# Minibinder variants against a PRD domain-containing protein

Target, a PRD domain-containing protein: MTRRTARTTAGDGTGGPAGGGEGPLTERVAEAVADSSEPVTDTDRADLAELLPLIRRHAAQQGLVLDEERQLAVAVHALAFVRRVRHGERLDPLADELYAEVPGALLTAARQLVDAYCTPRGHTAPDSEVLLLALHFAVARHTGSGARPGDTETTRGAQA

Starting binder: SYATRLLAFVEEVKRKASAMKSKVAGGWYLKFLDKPEHVIKEKPNNARVLQQTEDILRALYYLA

Predicted starting complex, target first:
Amino acid sequence: MTRRTARTTAGDGTGGPAGGGEGPLTERVAEAVADSSEPVTDTDRADLAELLPLIRRHAAQQGLVLDEERQLAVAVHALAFVRRVRHGERLDPLADELYAEVPGALLTAARQLVDAYCTPRGHTAPDSEVLLLALHFAVARHTGSGARPGDTETTRGAQA
Amino acid sequence: SYATRLLAFVEEVKRKASAMKSKVAGGWYLKFLDKPEHVIKEKPNNARVLQQTEDILRALYYLA
Repeated sequence: MTRRTARTTAGDGTGGPAGGGEGPLTERVAEAVADSSEPVTDTDRADLAELLPLIRRHAAQQGLVLDEERQLAVAVHALAFVRRVRHGERLDPLADELYAEVPGALLTAARQLVDAYCTPRGHTAPDSEVLLLALHFAVARHTGSGARPGDTETTRGAQA
Repeated sequence: SYATRLLAFVEEVKRKASAMKSKVAGGWYLKFLDKPEHVIKEKPNNARVLQQTEDILRALYYLA
């Protein structure tokens, strides 16, 4: 007997595996853009399933903790980004002075992340993609500890 | 028009950025909005450019 048939599978969409950690965030994105001209597709979901873990890994390497709002914000951006990559589209350049406003370590992390996603797909993302992603990290660092700037200073339970 | 609606959206995102608790992050945000606003005004009838700009604005809307 398969374990799935024992549950009649009628609740499959509600009680099944929650999407391995990325599914809930992807569905929040789908809800957030449901009224747009281009709702989330299964192809978008597959692309986000590959990109979102990379975003999580690179944010963690910078010591960033993304709360739910920051996670949603970066995932909405990620949707547009994966679509641009899939279609071979490039963002227009942004103003050069903006690169001086975002910390260089975050620009480097964002470039590594963008390259990790784009290189296997035969795409070269422009600097504007790197800058916008780095902005999401920079805002998260400034605001994202839930207004807990001391999060990094004490790591209250970590004792490291 | 589409361009007109996007300019109104720029103003909404600017309001959110200005209300951010962190003035440093809000300032970065407002500087990022200068280019999208300029592009809308320069190419108000280019649907592809306006769509790219809307994607940026939507992402920034949730970021603030």

All structures and binding outcomes described here are computed rather than measured.

## 1. Lys35His

In the starting binder, Lys35 on helix 2 hydrogen-bonds to the backbone of target Pro93. With histidine there, the design comes out ahead in the prediction and becomes the template, the best design so far and the basis for further mutation. His35 lies against target Leu94 and Leu98, while binder Phe32 loses Leu94. A compact ring probably suits these leucines better than a long, charged chain.

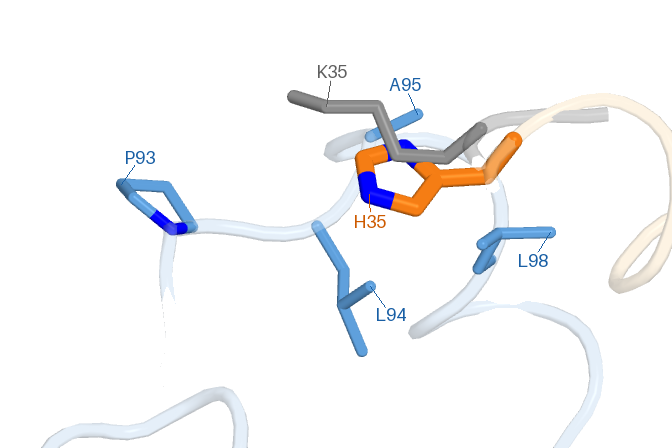
Lys35His, with the old side chain in gray, the new one in orange, and target Pro93, Leu94, Ala95 and Leu98 in blue. Throughout, dashed lines are the polar contacts of just the one model drawn; the discussion ignores those that don't recur across predictions.

## 2. Trp28Met

Trp28, on binder helix 2, rests against target Ala138 and His142. Methionine is predicted to boost binding greatly, and it enters the template. Met28 keeps only Ala138; meanwhile binder Phe32 trades target Leu131 for Leu94, and binder Leu63 settles against target Arg70. A flexible side chain may let the helices seat better than the bulky indole does.

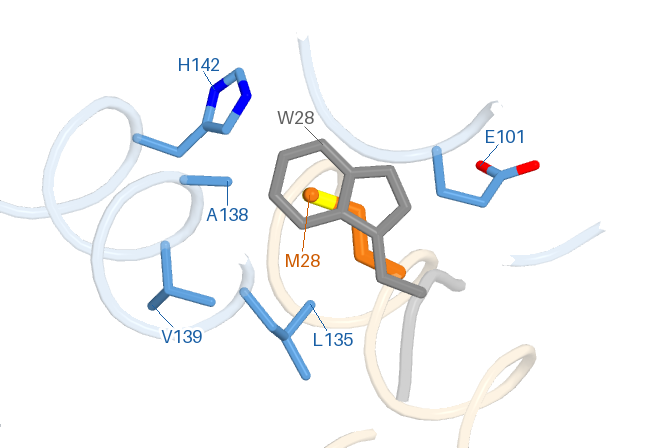
Trp28Met among target Glu101, Leu135, Ala138, Val139 and His142.

## 3. Tyr62Phe

This step removes the hydroxyl from Tyr62 on binder helix 3, which touches target Ala32, Leu72, Ala73 and Val76. The predicted effect is negative, so tyrosine stays. Phenylalanine touches the same residues, leaving the loss unexplained.

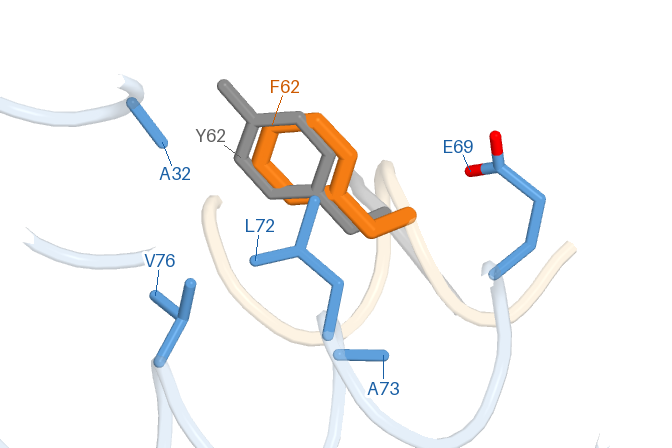
Tyr62Phe beside target Ala32, Glu69, Leu72, Ala73 and Val76.

## 4. Met28Tyr

Binder Met28, in contact with target Ala138, becomes tyrosine. The variant comes out behind in the prediction and is dropped. Tyr28 leaves Ala138 to lie against target Glu101 and hydrogen-bond to its backbone, and binder Leu63 loses its packing against target Arg70. As with tryptophan, a rigid aromatic ring seems to fit poorly here.

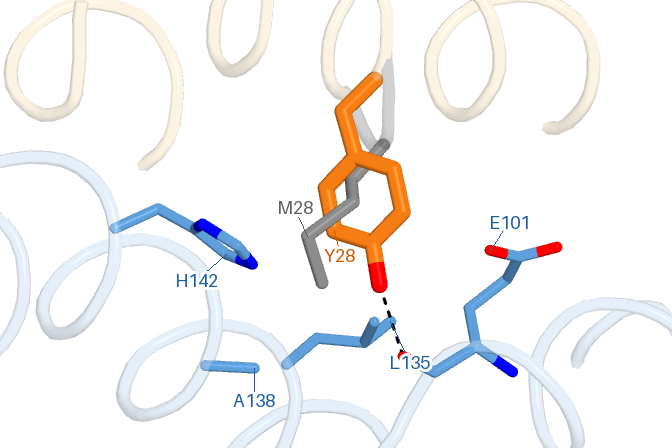
Met28Tyr with target Glu101, Leu135, Ala138 and His142.

## 5. Lys31Glu

This mutation reverses the charge of Lys31 on binder helix 2, which forms a salt bridge with target Glu101. It is predicted to diminish binding sharply, and the template keeps lysine. Glu31 still sits against Glu101, so repulsion likely replaces attraction.

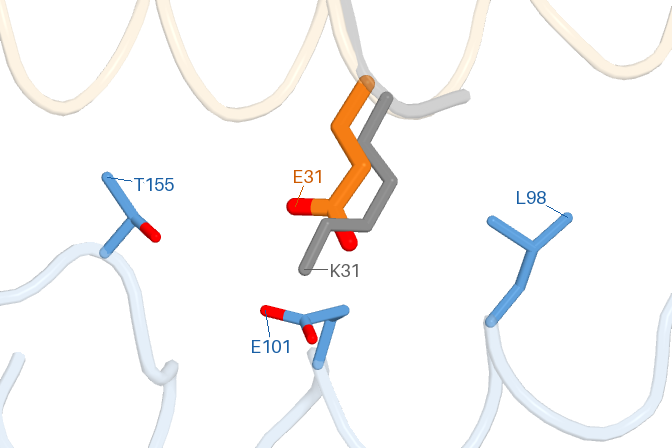
Lys31Glu near target Leu98 and Glu101.

## 6. Tyr29Ile and Pro36Phe

Neither Tyr29 nor Pro36, both on binder helix 2, has a lasting contact with the target. Mutated together, they put the design far ahead in the prediction, and both changes join the template.

Ile29 meets target Val139, and Phe36 reaches target Leu94 and Leu132. Binder Ser22 gains target His142, binder Met28 gains target Val139, and binder Phe32 exchanges target Leu94 for Glu101. Wider hydrophobic coverage may be responsible, and removing a proline may steady the helix, but neither mutation can be credited alone.

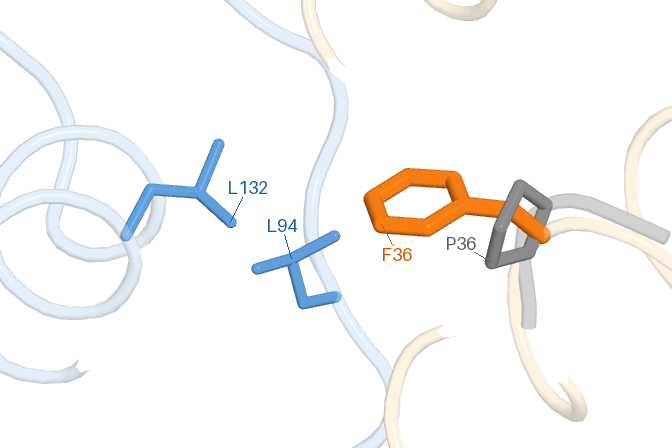
Pro36Phe with target Leu94 and Leu132.

## 7. Tyr62Ala

Binder Tyr62 loses the ring that lies against target Ala32, Leu72, Ala73 and Val76. Predicted binding is about the same, and the template stands. Ala62 touches only Ala73. The ring appears dispensable, though the contacts do not explain why alanine is tolerated when phenylalanine, in an earlier template, is not.

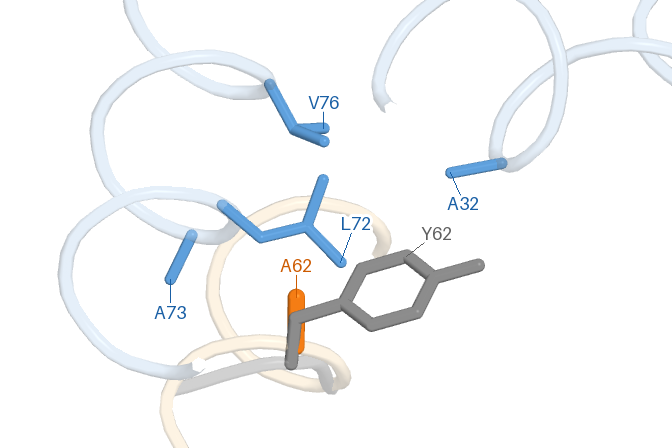
Tyr62Ala facing target Ala32, Leu72, Ala73 and Val76.

## 8. Gly27Asp

Aspartate replaces Gly27, which sits on binder helix 2 without a regular target partner. The predicted effect is neutral, and glycine stays. Asp27 finds no partner either, which may be why its charge is tolerated. Binder Met28 shifts from target Val139 to His142, and binder Phe32 loses target Glu101.

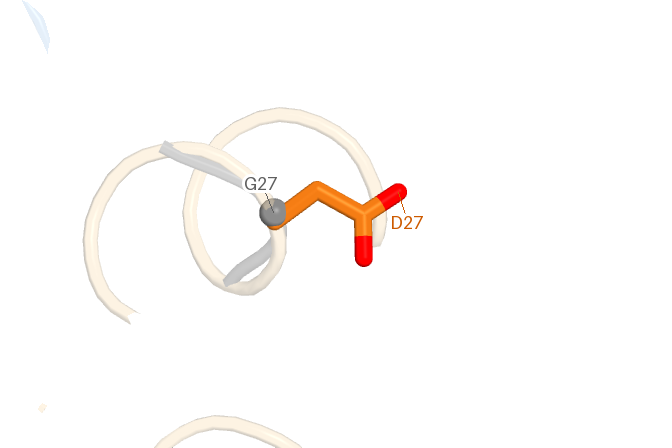
Gly27Asp, with no target residue close enough to show.

## 9. Phe36Tyr

This step adds a hydroxyl to binder Phe36, which contacts target Leu94 and Leu132. The variant comes out level in the prediction and is not kept. Tyr36 holds Leu94 but loses Leu132, suggesting that this second contact matters little.

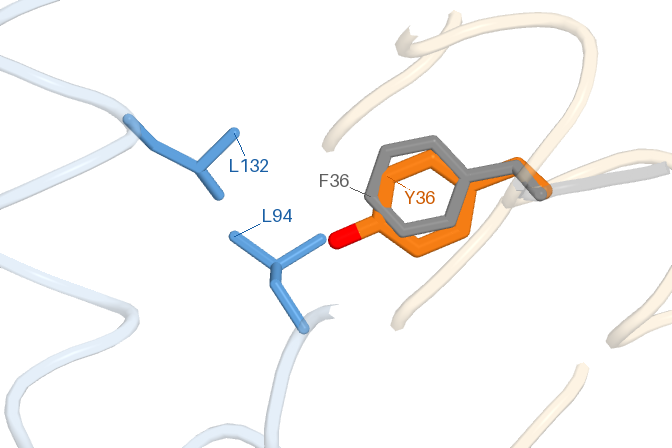
Phe36Tyr beside target Leu94 and Leu132.

## 10. Ala59Ser

Ala59, on binder helix 3, nestles against target Val76 and His77. Serine leaves the prediction essentially unchanged, so alanine remains. Ser59 keeps both contacts, probably because it is nearly as small.

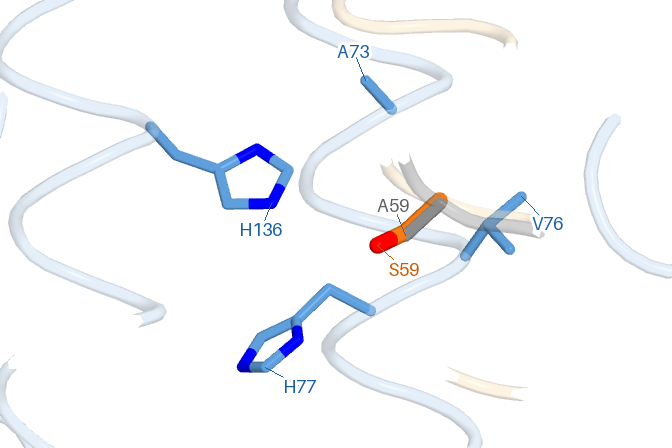
Ala59Ser with target Ala73, Val76, His77 and His136.

## 11. Leu63Ala

Leu63, near the end of binder helix 3, touches target Arg70, Ala73, Leu135, His136 and Val139, and its backbone hydrogen-bonds to Arg70. Trimming it to alanine has little predicted effect, and the template keeps leucine. Only the backbone bond survives, and binder Ser22 also loses target His142. The contacts do not reveal why so much packing can be spared.

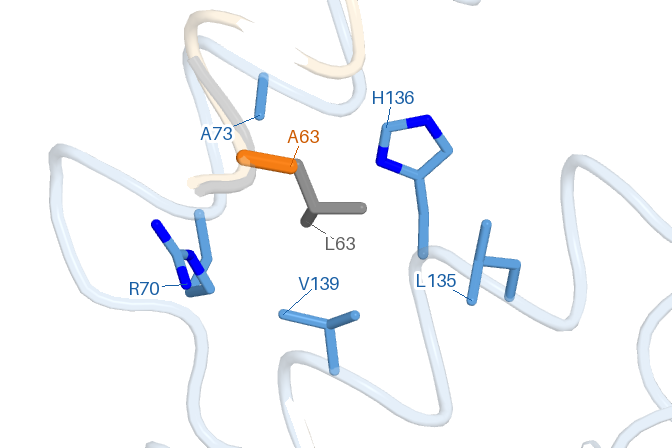
Leu63Ala among target Arg70, Ala73, Leu135, His136 and Val139.

## 12. Arg48His

Arg48 on binder helix 3 forms a salt bridge with target Asp92. Histidine is predicted neither to boost nor to diminish binding and is not adopted. His48 touches target Glu89 instead, so the bridge may be worth little, or the new contact may offset its loss.

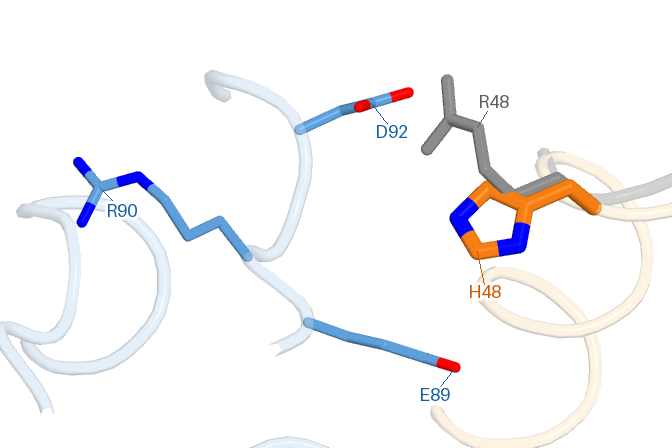
Arg48His near target Glu89, Arg90 and Asp92.

## 13. Gly26Ala and His38Arg

Both mutations fall on binder helix 2, at residues with no consistent target contact. The pair ties with the template in the prediction and is set aside. Ala26 stays clear of the target, Arg38 forms a salt bridge with target Glu97, and binder Met28 gains target Glu101. The cost of pulling charges from water may cancel the bridge's benefit.

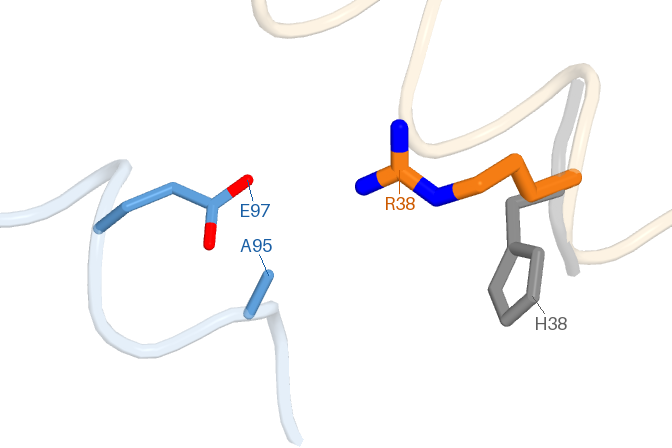
His38Arg with target Ala95 and Glu97.

## 14. Met28Arg and Phe36Ala

Binder Met28 touches target Ala138 and Val139, while binder Phe36 touches target Leu94 and Leu132. Replacing both has a neutral predicted effect, and neither change is kept. Arg28 hydrogen-bonds to target His142 and the Glu101 backbone, Ala36 falls out of contact, and binder Arg58 picks up target Val76. The new bonds may compensate for lost packing, or both mutations may matter little.

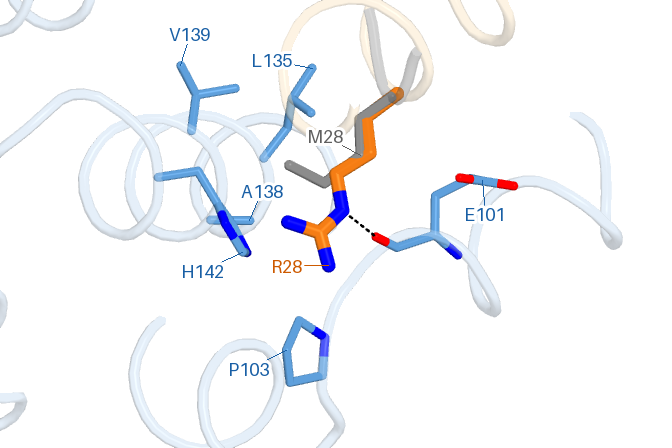
Met28Arg amid target Glu101, Ala138, Val139 and His142.

## 15. Tyr2Lys and His38Arg

Binder Tyr2 on helix 1 and His38 on helix 2, neither engaged with the target, both become positively charged. The prediction hardly moves, and the template is retained. Lys2 makes no lasting contact, while Arg38 again pairs with target Glu97, suggesting that this bridge adds little.

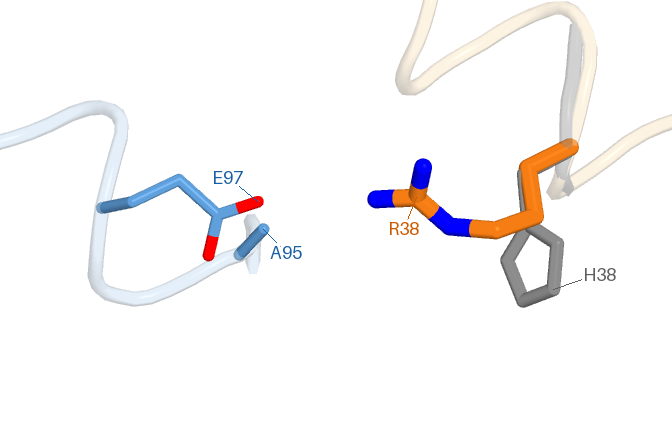
His38Arg alongside target Ala95 and Glu97.

## 16. Ile29Met

Binder Ile29 leans on target Val139. Methionine comes out even in the prediction, so isoleucine stays. Met29 keeps the contact, and either hydrophobic side chain seems adequate. Nearby, binder Met28 moves from target Val139 to Leu135, which binder Leu63 gives up.

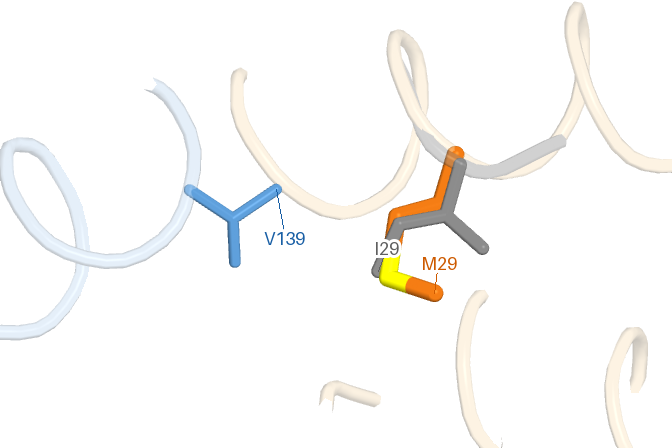
Ile29Met next to target Val139.

## 17. Leu60Ile

Leu60 on binder helix 3 only grazes target Leu135. Predicted binding holds steady with isoleucine, which is not carried forward. Ile60 is just as peripheral, likely making its branching unimportant. Binder Met28 gains target Glu101 and His142, while binder Phe32 loses Glu101.

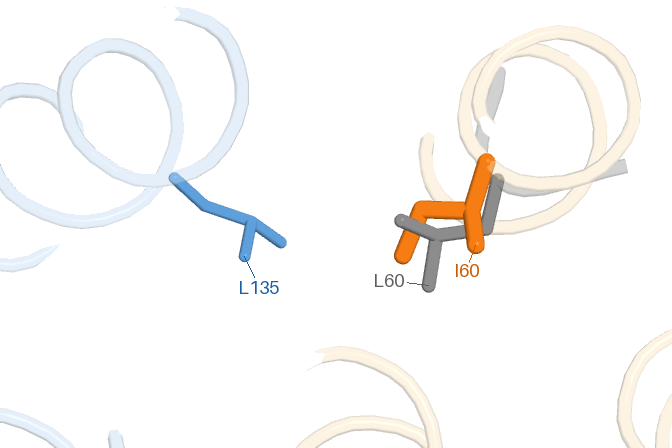
Leu60Ile near target Leu135.

## 18. Phe32Val

Phe32 on binder helix 2 spans target Leu98, Glu101, Leu131, Leu132 and Leu135. Valine makes no clear difference to the prediction, and phenylalanine remains. Val32 keeps Leu98 and Leu135, while binder Phe36 loses target Leu132. A smaller hydrophobic side chain apparently suffices.

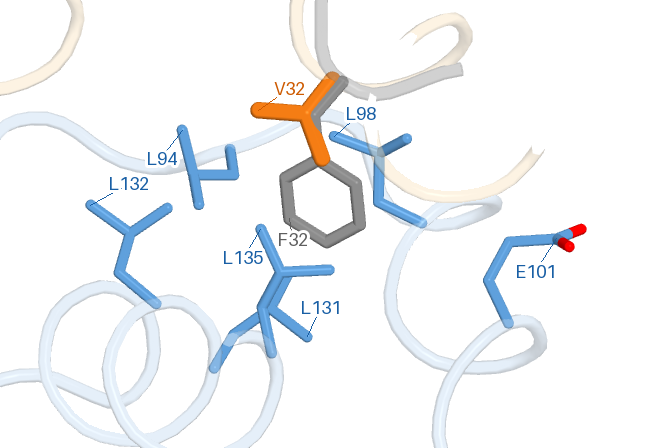
Phe32Val among target Leu94, Leu98, Glu101, Leu131, Leu132 and Leu135.

## 19. Thr53Val

Thr53 on binder helix 3 has no persistent target contact. The valine variant draws level in the prediction and is not adopted. Val53 is similar in shape and also stays off the target, which probably accounts for the result.

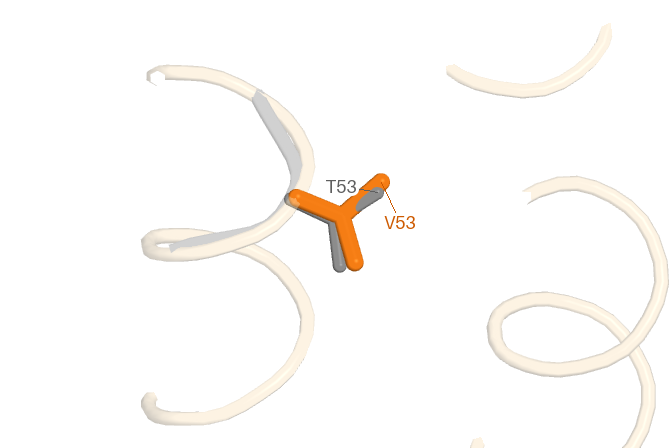
Thr53Val, with no target residue near enough to appear.

## The best design

The template from step 6 is the best overall and comes out far ahead of the start in the prediction. It carries Trp28Met, Tyr29Ile, Lys35His and Pro36Phe, and its interface is modelled with confidence.

Final binder: SYATRLLAFVEEVKRKASAMKSKVAGGMILKFLDHFEHVIKEKPNNARVLQQTEDILRALYYLA

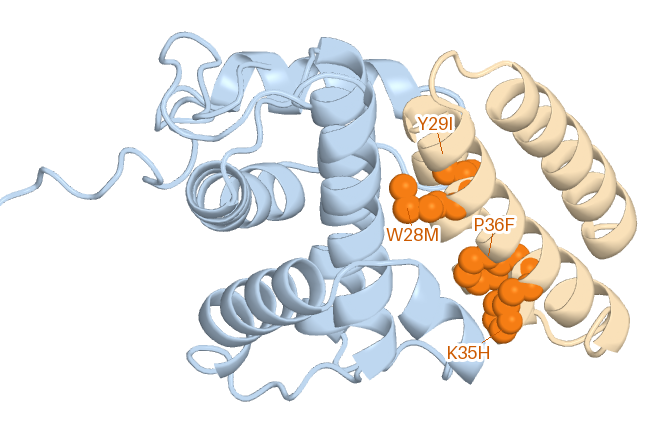
The whole final complex, with the target in pale blue, the binder in pale orange and side chains that differ from the start as orange spheres.

## What this target wants from a binder

The predictions favor a largely hydrophobic face on binder helix 2, covering target Leu94, Leu98, Leu132, Leu135, Ala138 and Val139. On that helix they prefer flexible methionine at 28, histidine over lysine at 35, and lysine at 31, close to target Glu101. Isoleucine at 29 and phenylalanine at 36 are favored as a pair, though neither exact side chain seems required. Position 32 accepts phenylalanine or valine.

Binder helix 3 supplies most of the remaining modelled interface. Gln52 hydrogen-bonds to the backbone of target Arg90 and Asp92, and binder Ile56 lies on target Leu91 and Leu132, although no step tests either. Small side chains fit at binder position 59, and Tyr62 and Leu63 can each shrink to alanine despite their broad contacts.

The predictions disfavor glutamate at binder position 31, large aromatic rings at 28 and phenylalanine at 62. They show no clear reward for an added salt bridge to target Glu97 or for mutations that stay out of contact with the target.